# Editing an antibody Fv against an SCP2 domain-containing protein

The target is an SCP2 domain-containing protein from Planctomycetota: MDVRFANPDQVSLLSHIFASILRRGLADAGVARKVAGLGRIGVEMAGMSITADFGDSSVTLSPGRESCRAWVGGGMADLLEVCLRGAVVRPWLEGRVAWGGNPFALLKLLAVLAAARK

The starting Fv, with its heavy and light chains each numbered sequentially: VH: EVQLQQSGAELVRPGALVKLSCKASGFSLLRKVLHWVKQRPEQGLEWIGRIAIRTGDTIYDPKFQGKASITADTSSNTAYLQLSSLTSEDTAVYYCARPNPGIGFIGFDYWGQGTSVTVSS VL: DIQMTQSPASLSVSVGETVTITCRASENIYDNLAWYQQKQGKSPQLLVYAARNIADGVPSRFSGSGSGTQYSLKINSLQSEDFGNYYCQHRYNPFSLTFGGGTKLEIK

Computed backbone of the complex, before any changes:
């Protein structure tokens, strides 16, 4: 699955980091199949926002807060801890990570992140 | 068991400042996000903004930027809404509300009783 | 930003009738929509979340439907306690949201 930028001339450092993580996770064909056609997932980190729009064969990253199927937000350190450790329950219970929308869509995103850790 | 208790009615003059409170009982605000909503007489609901209690991070609707300031005191389990430079347009009932915990869906399942603010010349 | 258009603005109906209130979004909102009832002098009460899930304690005569950009709240066999104001609500993300303009339901 190909990772693209909606505006390649204006790509934040956060977007580059997230794209790198997605590319690693989406190298797993089974995981890529799970998120194909998932639609828009929002990520908010330290007041910065990214929308990941999962299509059939590519995911497009754009800046901003768009209407999404699901979203996750928190501090940079807290979201990176989720990505690196794979444990989301404790940060959520402690209020360090917020989420909303469709929980099954977020579980599919977590599968991509889990595959990226390999 | 879960309850949001708001401060009493306010009668204030134009240009003044008012600070409203919302105290949680039956749960801790520490791990929660608390929202504030405005309702003018005979009008609909307007979202003001919210605070993530643990971090103090705030987000406001652009219409309330510079008008509203949301804060919290975790030791007293209380959130605050401060309104500055009051005008007649600020005459309203102000609610605090909590989103449904656990699954992060849209709705607010607990609302305070509301605080009436009247700005009169 | 997402614009939410709620209609009708007001409705005068009799007990026992069926009522439908609509909320239209300017773009797809992925079922991230809630409905509230607000009775005179009271705070809002959640009726429906995620477009169609009925909140605990809400009578079964209330139902939510719709997808994409158009959503509806339906009240079958209206009761006298159902009069008041009804609002839809959408969230952009976990941190921001918008309400519809409201519908005043009056008993004829």
């Amino acid at each position: 699955m190909d990772v693209r930028f909606a505006n390649p001339d204006q790509v934040s450092l956060l977007s580059h980091i997230f794209a790198s993580i997605l590319r690693r996770g989406l190298a797993d064909a089974g995981v890529a199949r799970k998120v194909a056609g998932l639609g828009r997932i929002g990520v908010e980190m330290a007041g910065m926002s990214i929308t990941a729009d999962f299509g059939d064969s590519s995911v497009t990253l754009s800046p901003g807060r768009e209407s999404c199927r699901a979203w996750v937000g928190g501090g940079m350190a807290d979201l990176l801890e989720v990505c690196l450790r794979g444990a989301v329950v404790r940060p959520w219970l402690e209020g360090r990570v917020a989420w909303g929308g469709n929980p099954f869509a977020l579980l599919k995103l977590l599968a991509v992140l889990a595959a990226a850790r390999k | 068991e879960v309850q949001l208790q708001q401060s009493g009615a306010e009668l204030v003059r134009p240009g003044a400042l008012v600070k409203l409170s919302c105290k949680a009982s039956g749960f801790s605000l520490l791990r929660k996000v608390l929202h504030w909503v405005k309702q003018r007489p005979e009008q609909g609901l307007e979202w003001i903004g919210r605070i993530a209690i643990r971090t103090g991070d705030t987000i406001y609707d652009p219409k309330f930027q510079g008008k509203a300031s949301i804060t919290a005191d975790t030791s007293s389990n209380t959130a605050y809404l401060q309104l500055s430079s009051l005008t007649s347009e600020d005459t309203a009932v102000y609610y605090c509300a909590r989103p449904n915990p656990g699954i992060g869906f849209i709705g607010f399942d607990y609302w305070g009783q509301g605080t009436s603010v009247t700005v009169s010349s | 930003d997402i614009q939410m258009t709620q209609s009708p603005a007001s409705l005068s109906v009799s007990v026992g009738e069926t009522v439908t209130i609509t909320c239209r979004a300017s773009e797809n909102i992925y079922d991230n929509l809630a409905w509230y009832q607000q009775k005179q002098g009271k705070s809002p009460q959640l009726l429906v979340y995620a477009a169609r899930n009925i909140a605990d304690g809400v009578p079964s005569r209330f139902s939510g439907s719709g997808s994409g950009t158009q959503y509806s709240l339906k009240i079958n066999s209206l009761q006298s306690e159902d009069f008041g104001n009804y609002y839809c609500q959408h969230r952009y993300n976990p941190f921001s949201l918008t309400f519809g303009g409201g519908t005043k339901l009056e008993i004829k």

All structures and outcomes here are computed predictions, not measurements.

## Heavy and light loops around target W71

Candidate 1. Do light Y30I and light P94K affect binding?

Prediction: They seem to; binding weakens sharply. In the starting design, light Y30 in CDR-L1 lies against target S67, C68 and R69, and light P94 in CDR-L3 against target W71. The candidate has no reliable pose, so lost packing is only a possible cause. The start remains the baseline, the best design so far.

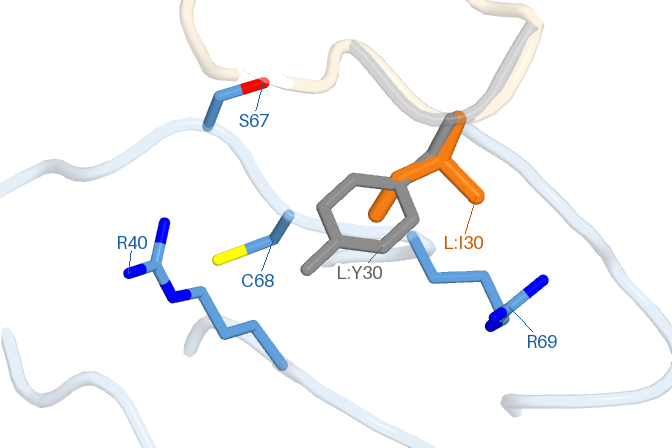
Light Y30I is overlaid on the baseline pose near target R40 and S67–R69, with the old side chain gray, the new orange and the target blue. Throughout, dashed lines are the polar contacts of just the one model drawn; the text counts only contacts that most of the models share.

Candidate 2. Is heavy G104Y with light F95L an improvement?

Prediction: No, a large regression. Heavy G104 in CDR-H3 makes a backbone hydrogen bond with target G101, and light F95 touches target E44 and G73. The new contacts are uncertain; tyrosine may crowd the backbone pairing, or leucine may cover less surface.

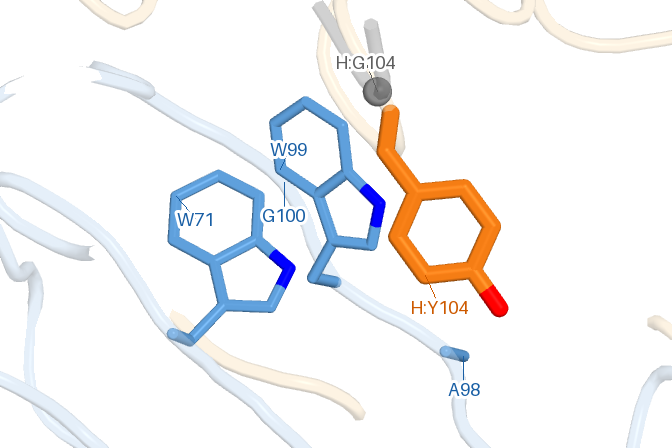
Heavy G104Y is overlaid on the baseline pose near target W71 and A98–G100.

Candidate 3. Do heavy R31D and light F95K make the binder stick better?

Prediction: No, binding is much worse. Heavy R31 in CDR-H1 rests on target E94, which could repel an aspartate. Lysine removes the light-chain ring that meets target E44 and G73. No dependable pose emerges, and either edit could be responsible.

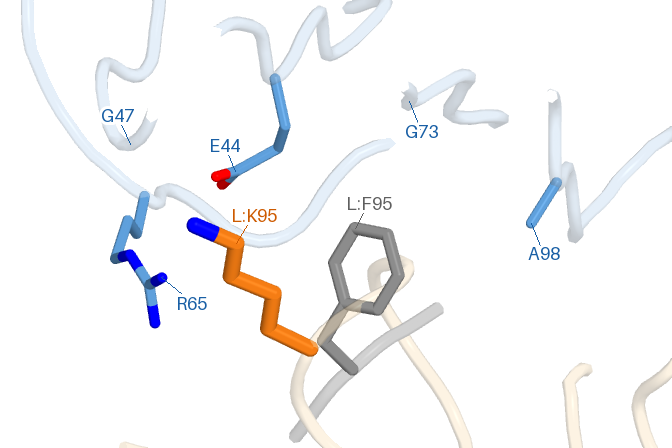
Light F95K is shown with target E44, G47, R65, G73 and A98.

Candidate 4. Does pairing heavy R31D with light N32Y change binding?

Prediction: Apparently so; it becomes far weaker. Light N32 hydrogen-bonds to the backbone of target C68 and touches target W71. The candidate cannot be placed with confidence, but tyrosine may be too long to keep that bond, adding to any repulsion between heavy D31 and target E94.

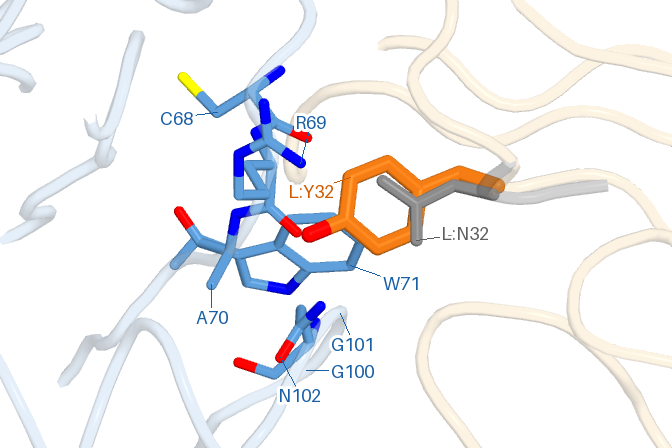
Light N32Y is set on the baseline pose beside target C68–W71 and G100–N102.

Candidate 5. Does heavy R54T with light R91Y improve on the baseline?

Prediction: No, it falls far behind. Heavy R54 in CDR-H2 hydrogen-bonds to the backbone of target E94 and lies against target R96 despite their like charges. Light R91 contacts target W71. Threonine would relieve the repulsion but probably cannot reach that backbone, though the paired edits and an uncertain pose leave the cause open.

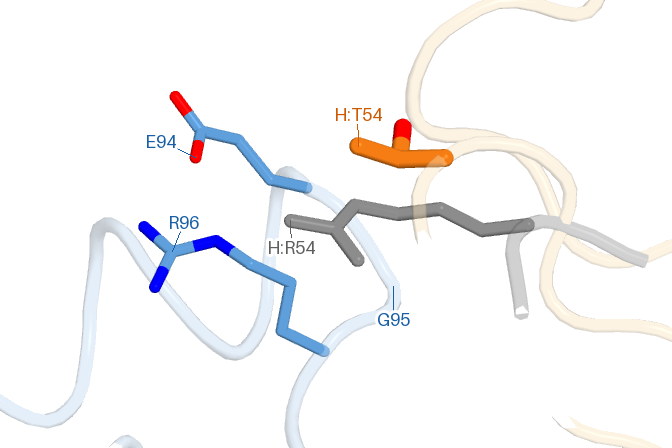
Heavy R54T is shown with target E94, G95 and R96.

Candidate 6. Do heavy I106K and light E27Y tighten binding?

Prediction: No, they loosen it greatly. Heavy I106 gives target W71 a nonpolar partner, and light E27 forms a salt bridge with target R40. The new arrangement is unresolved, but placing a charge against the ring and removing the acid could both be costly.

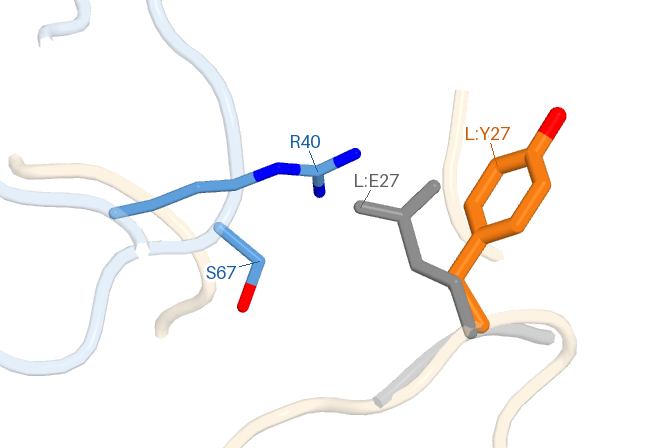
Light E27Y is overlaid on the baseline pose near target R40 and S67.

Candidate 7. Do heavy G104V and light P94W affect binding?

Prediction: They seem to; binding weakens. Valine may strain the backbone where heavy G104 pairs with target G101, and tryptophan may not fit where light P94 meets target W71. There is no trustworthy pose to check either idea.

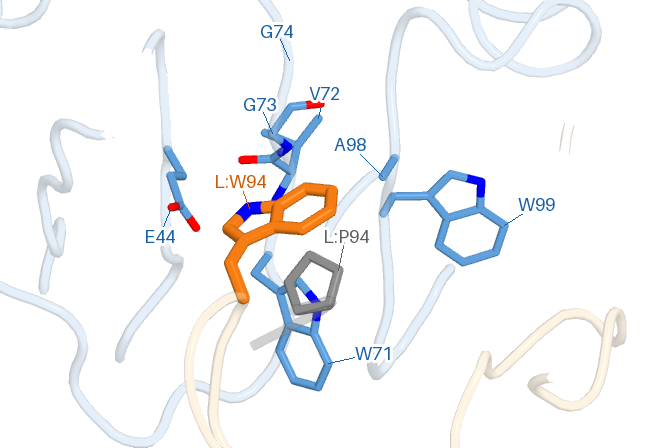
Light P94W is set on the baseline pose near target E44, W71–G74, A98 and W99.

## CDR-L1 and the target loop around S67

Candidate 8. Does light Y30F represent an improvement?

Prediction: No, a large regression. Phenylalanine keeps the ring that lies on target S67, C68 and R69, yet no convincing pose remains. This points to the missing hydroxyl, although the baseline contacts do not explain its importance.

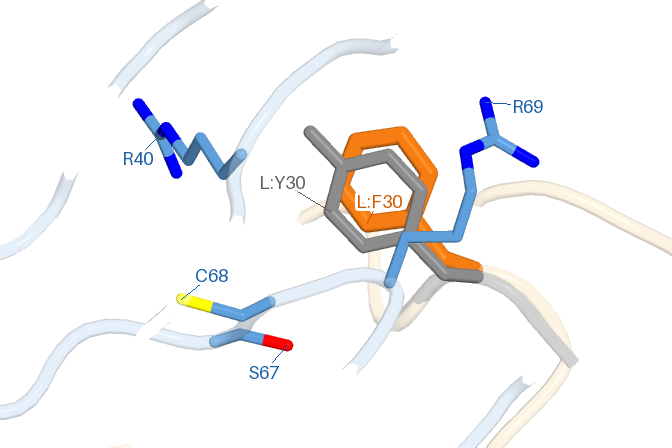
Light Y30F is overlaid on the baseline pose near target R40 and S67–R69.

Candidate 9. Do heavy G104S and light Y30F together help the binder stick?

Prediction: No, binding is far worse. Neither the bond to target G101 nor the packing on target S67–R69 can be reliably modelled. Light Y30F does comparable harm alone, so serine offers no evident rescue, and its own effect is unknown.

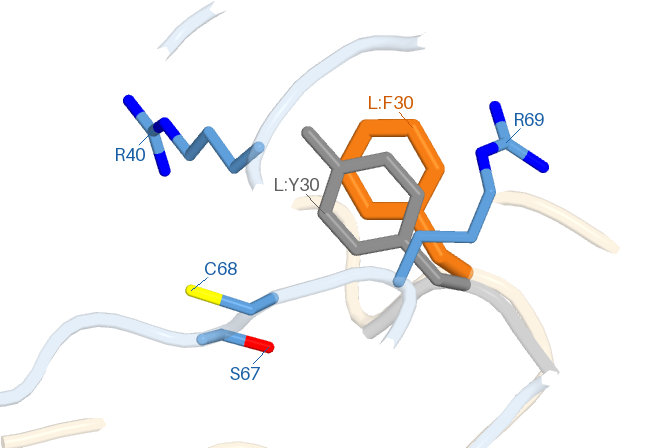
Light Y30F from this pair is set on the baseline pose beside target R40 and S67–R69.

Candidate 10. Do light N28Q and light I29A alter binding?

Prediction: They seem to; binding improves. Light Q28 keeps the backbone hydrogen bond to target S67, and light A29, like the isoleucine, only grazes that serine. Nearby, light Y30 gains a hydrogen bond to the backbone of target R40, while light I2 leaves target S67 and light N93 leaves target W71. The pair may let CDR-L1 settle differently and seat its tyrosine better. Both edits enter the baseline.

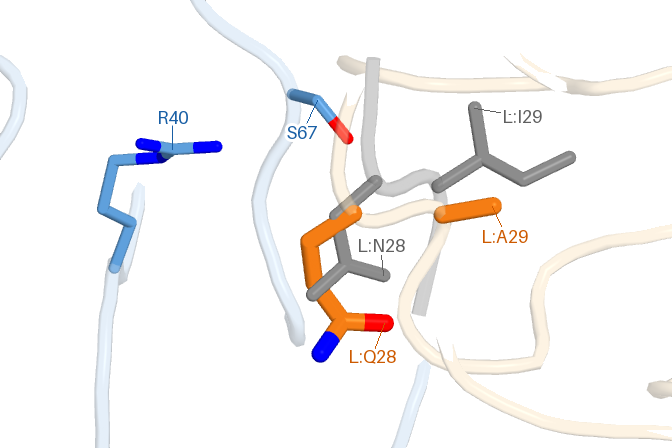
Light N28Q and I29A are shown with target R40 and S67.

Candidate 11. Is light Y30E an improvement on this baseline?

Prediction: No, a steep decline. Light Y30 now bonds to the backbone of target R40 and lies against R40 and S67–R69. An acid might seem suited to those arginines, but it yields no settled pose, suggesting that shape and hydrogen bonding matter more here than charge.

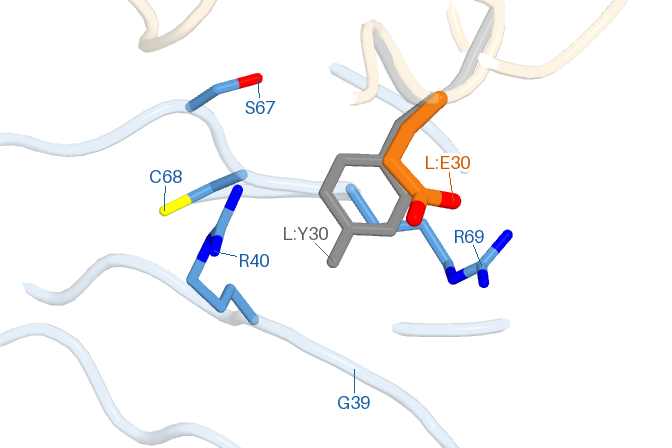
Light Y30E is overlaid on the baseline pose near target G39, R40 and S67–R69.

## CDR-L3 and its neighbouring loops

Candidate 12. Does light Y92T make the binder stick better?

Prediction: Yes, it improves binding. Both tyrosine and threonine touch target S67 and form a backbone-to-backbone hydrogen bond with target C68, so the contacts do not explain the gain. A smaller, branched side chain may simply suit the loop. The edit is carried forward.

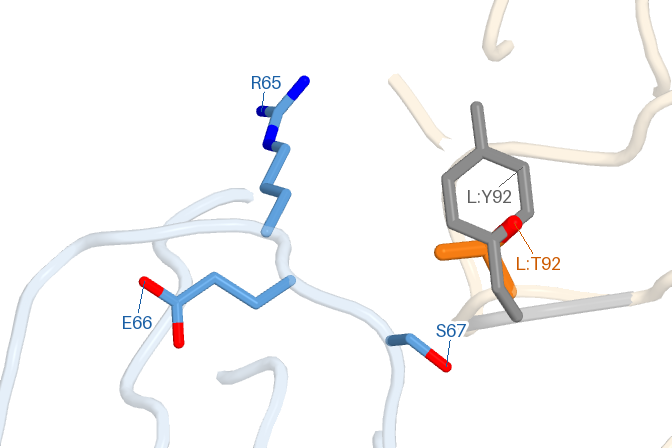
Light Y92T is shown with target R65, E66 and S67.

Candidate 13. Do heavy T55R and light P94V affect binding?

Prediction: They appear to; binding strengthens. Heavy T55 has no steady target contact, whereas arginine brushes target G74, G75, G95 and R96. Light V94 keeps proline's contact with target W71 and adds target E44. Elsewhere, heavy D57 nears the like-charged target E44, heavy I103 loses target P103, and light N93 stops packing against target R65. The added contacts may outweigh these costs, but neither edit can be credited alone. Both join the baseline.

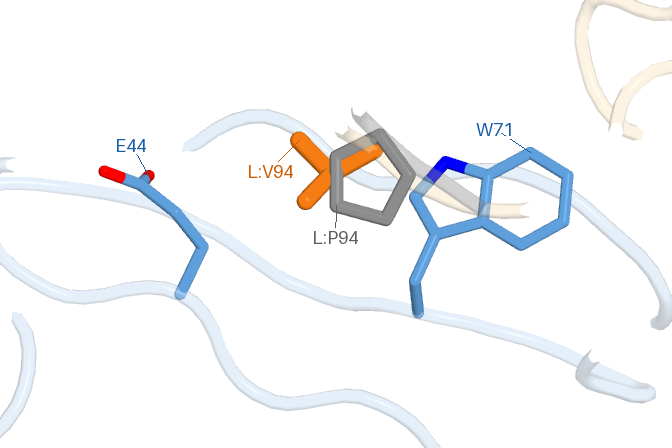
Light P94V is shown with target E44 and W71.

Candidate 14. Does heavy R54A with light N93L represent an improvement?

Prediction: No, a large regression. Heavy A54 touches target E94 but lacks arginine's hydrogen bond to its backbone. Light N93 bonds to the backbones of target R65 and E66; leucine instead meets target E44, W71 and V72 and pairs backbones with target G74. These contacts belong to a different pose, suggesting that one or both polar side chains help orient the binder. The baseline stands.

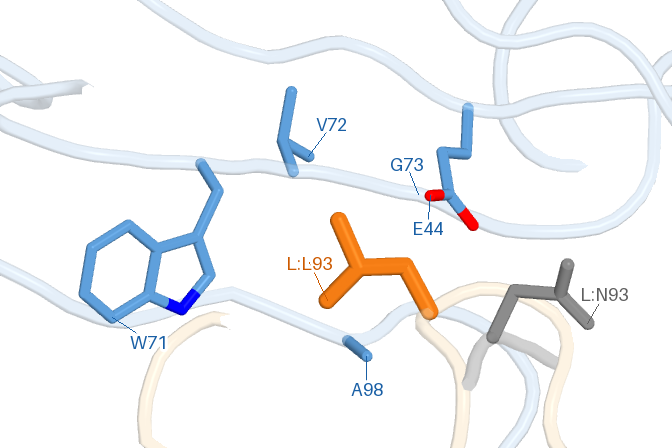
Light N93L is shown near target E44, W71–G73 and A98, with the baseline binder laid onto the new pose.

Candidate 15. Does light Y30R give a better hold on the target?

Prediction: No, binding is far worse. Tyrosine sits against target R40 and R69, where another positive charge could be repelled, and the candidate finds no reliable pose. Since neutral and acidic replacements also fare poorly, losing tyrosine's particular fit is the likelier common cause.

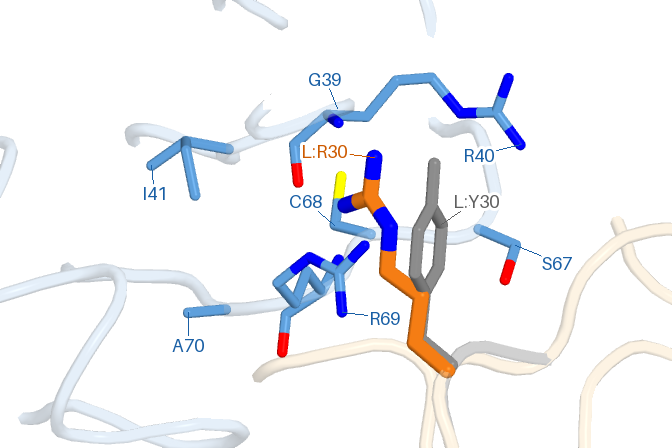
Light Y30R is overlaid on the baseline pose near target G39–I41 and S67–A70.

## The whole interface

Candidate 13 is the best design, predicted to bind far better than the start, with a confidently modelled interface. It carries heavy T55R and light N28Q, I29A, Y92T and P94V.

Its sequence: VH: EVQLQQSGAELVRPGALVKLSCKASGFSLLRKVLHWVKQRPEQGLEWIGRIAIRRGDTIYDPKFQGKASITADTSSNTAYLQLSSLTSEDTAVYYCARPNPGIGFIGFDYWGQGTSVTVSS VL: DIQMTQSPASLSVSVGETVTITCRASEQAYDNLAWYQQKQGKSPQLLVYAARNIADGVPSRFSGSGSGTQYSLKINSLQSEDFGNYYCQHRTNVFSLTFGGGTKLEIK

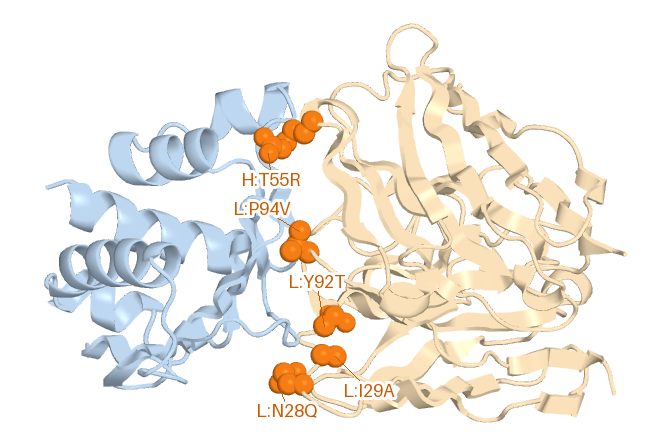
The final complex shows the target in pale blue, the binder in pale orange and the changed side chains as orange spheres.

The predictions favor a binder that hydrogen-bonds to the target's backbone along R65–R69, through light N32, T92 and N93, and surrounds target W71 with heavy I106 and light N32, R91 and V94. Their clearest preference is tyrosine at light 30, hydroxyl included. They also favor threonine over tyrosine at light 92 and, as pairs, light Q28 with A29 and heavy R55 with light V94.

On the less direct evidence of paired edits, they favor keeping glycine at heavy 104, an acid at light 27 facing target R40, an aromatic ring at light 95, and arginines at heavy 31 and 54 beside target E94. They disfavor adding lysine or bulky rings around target W71, and trading away side chains that bond to the target's backbone.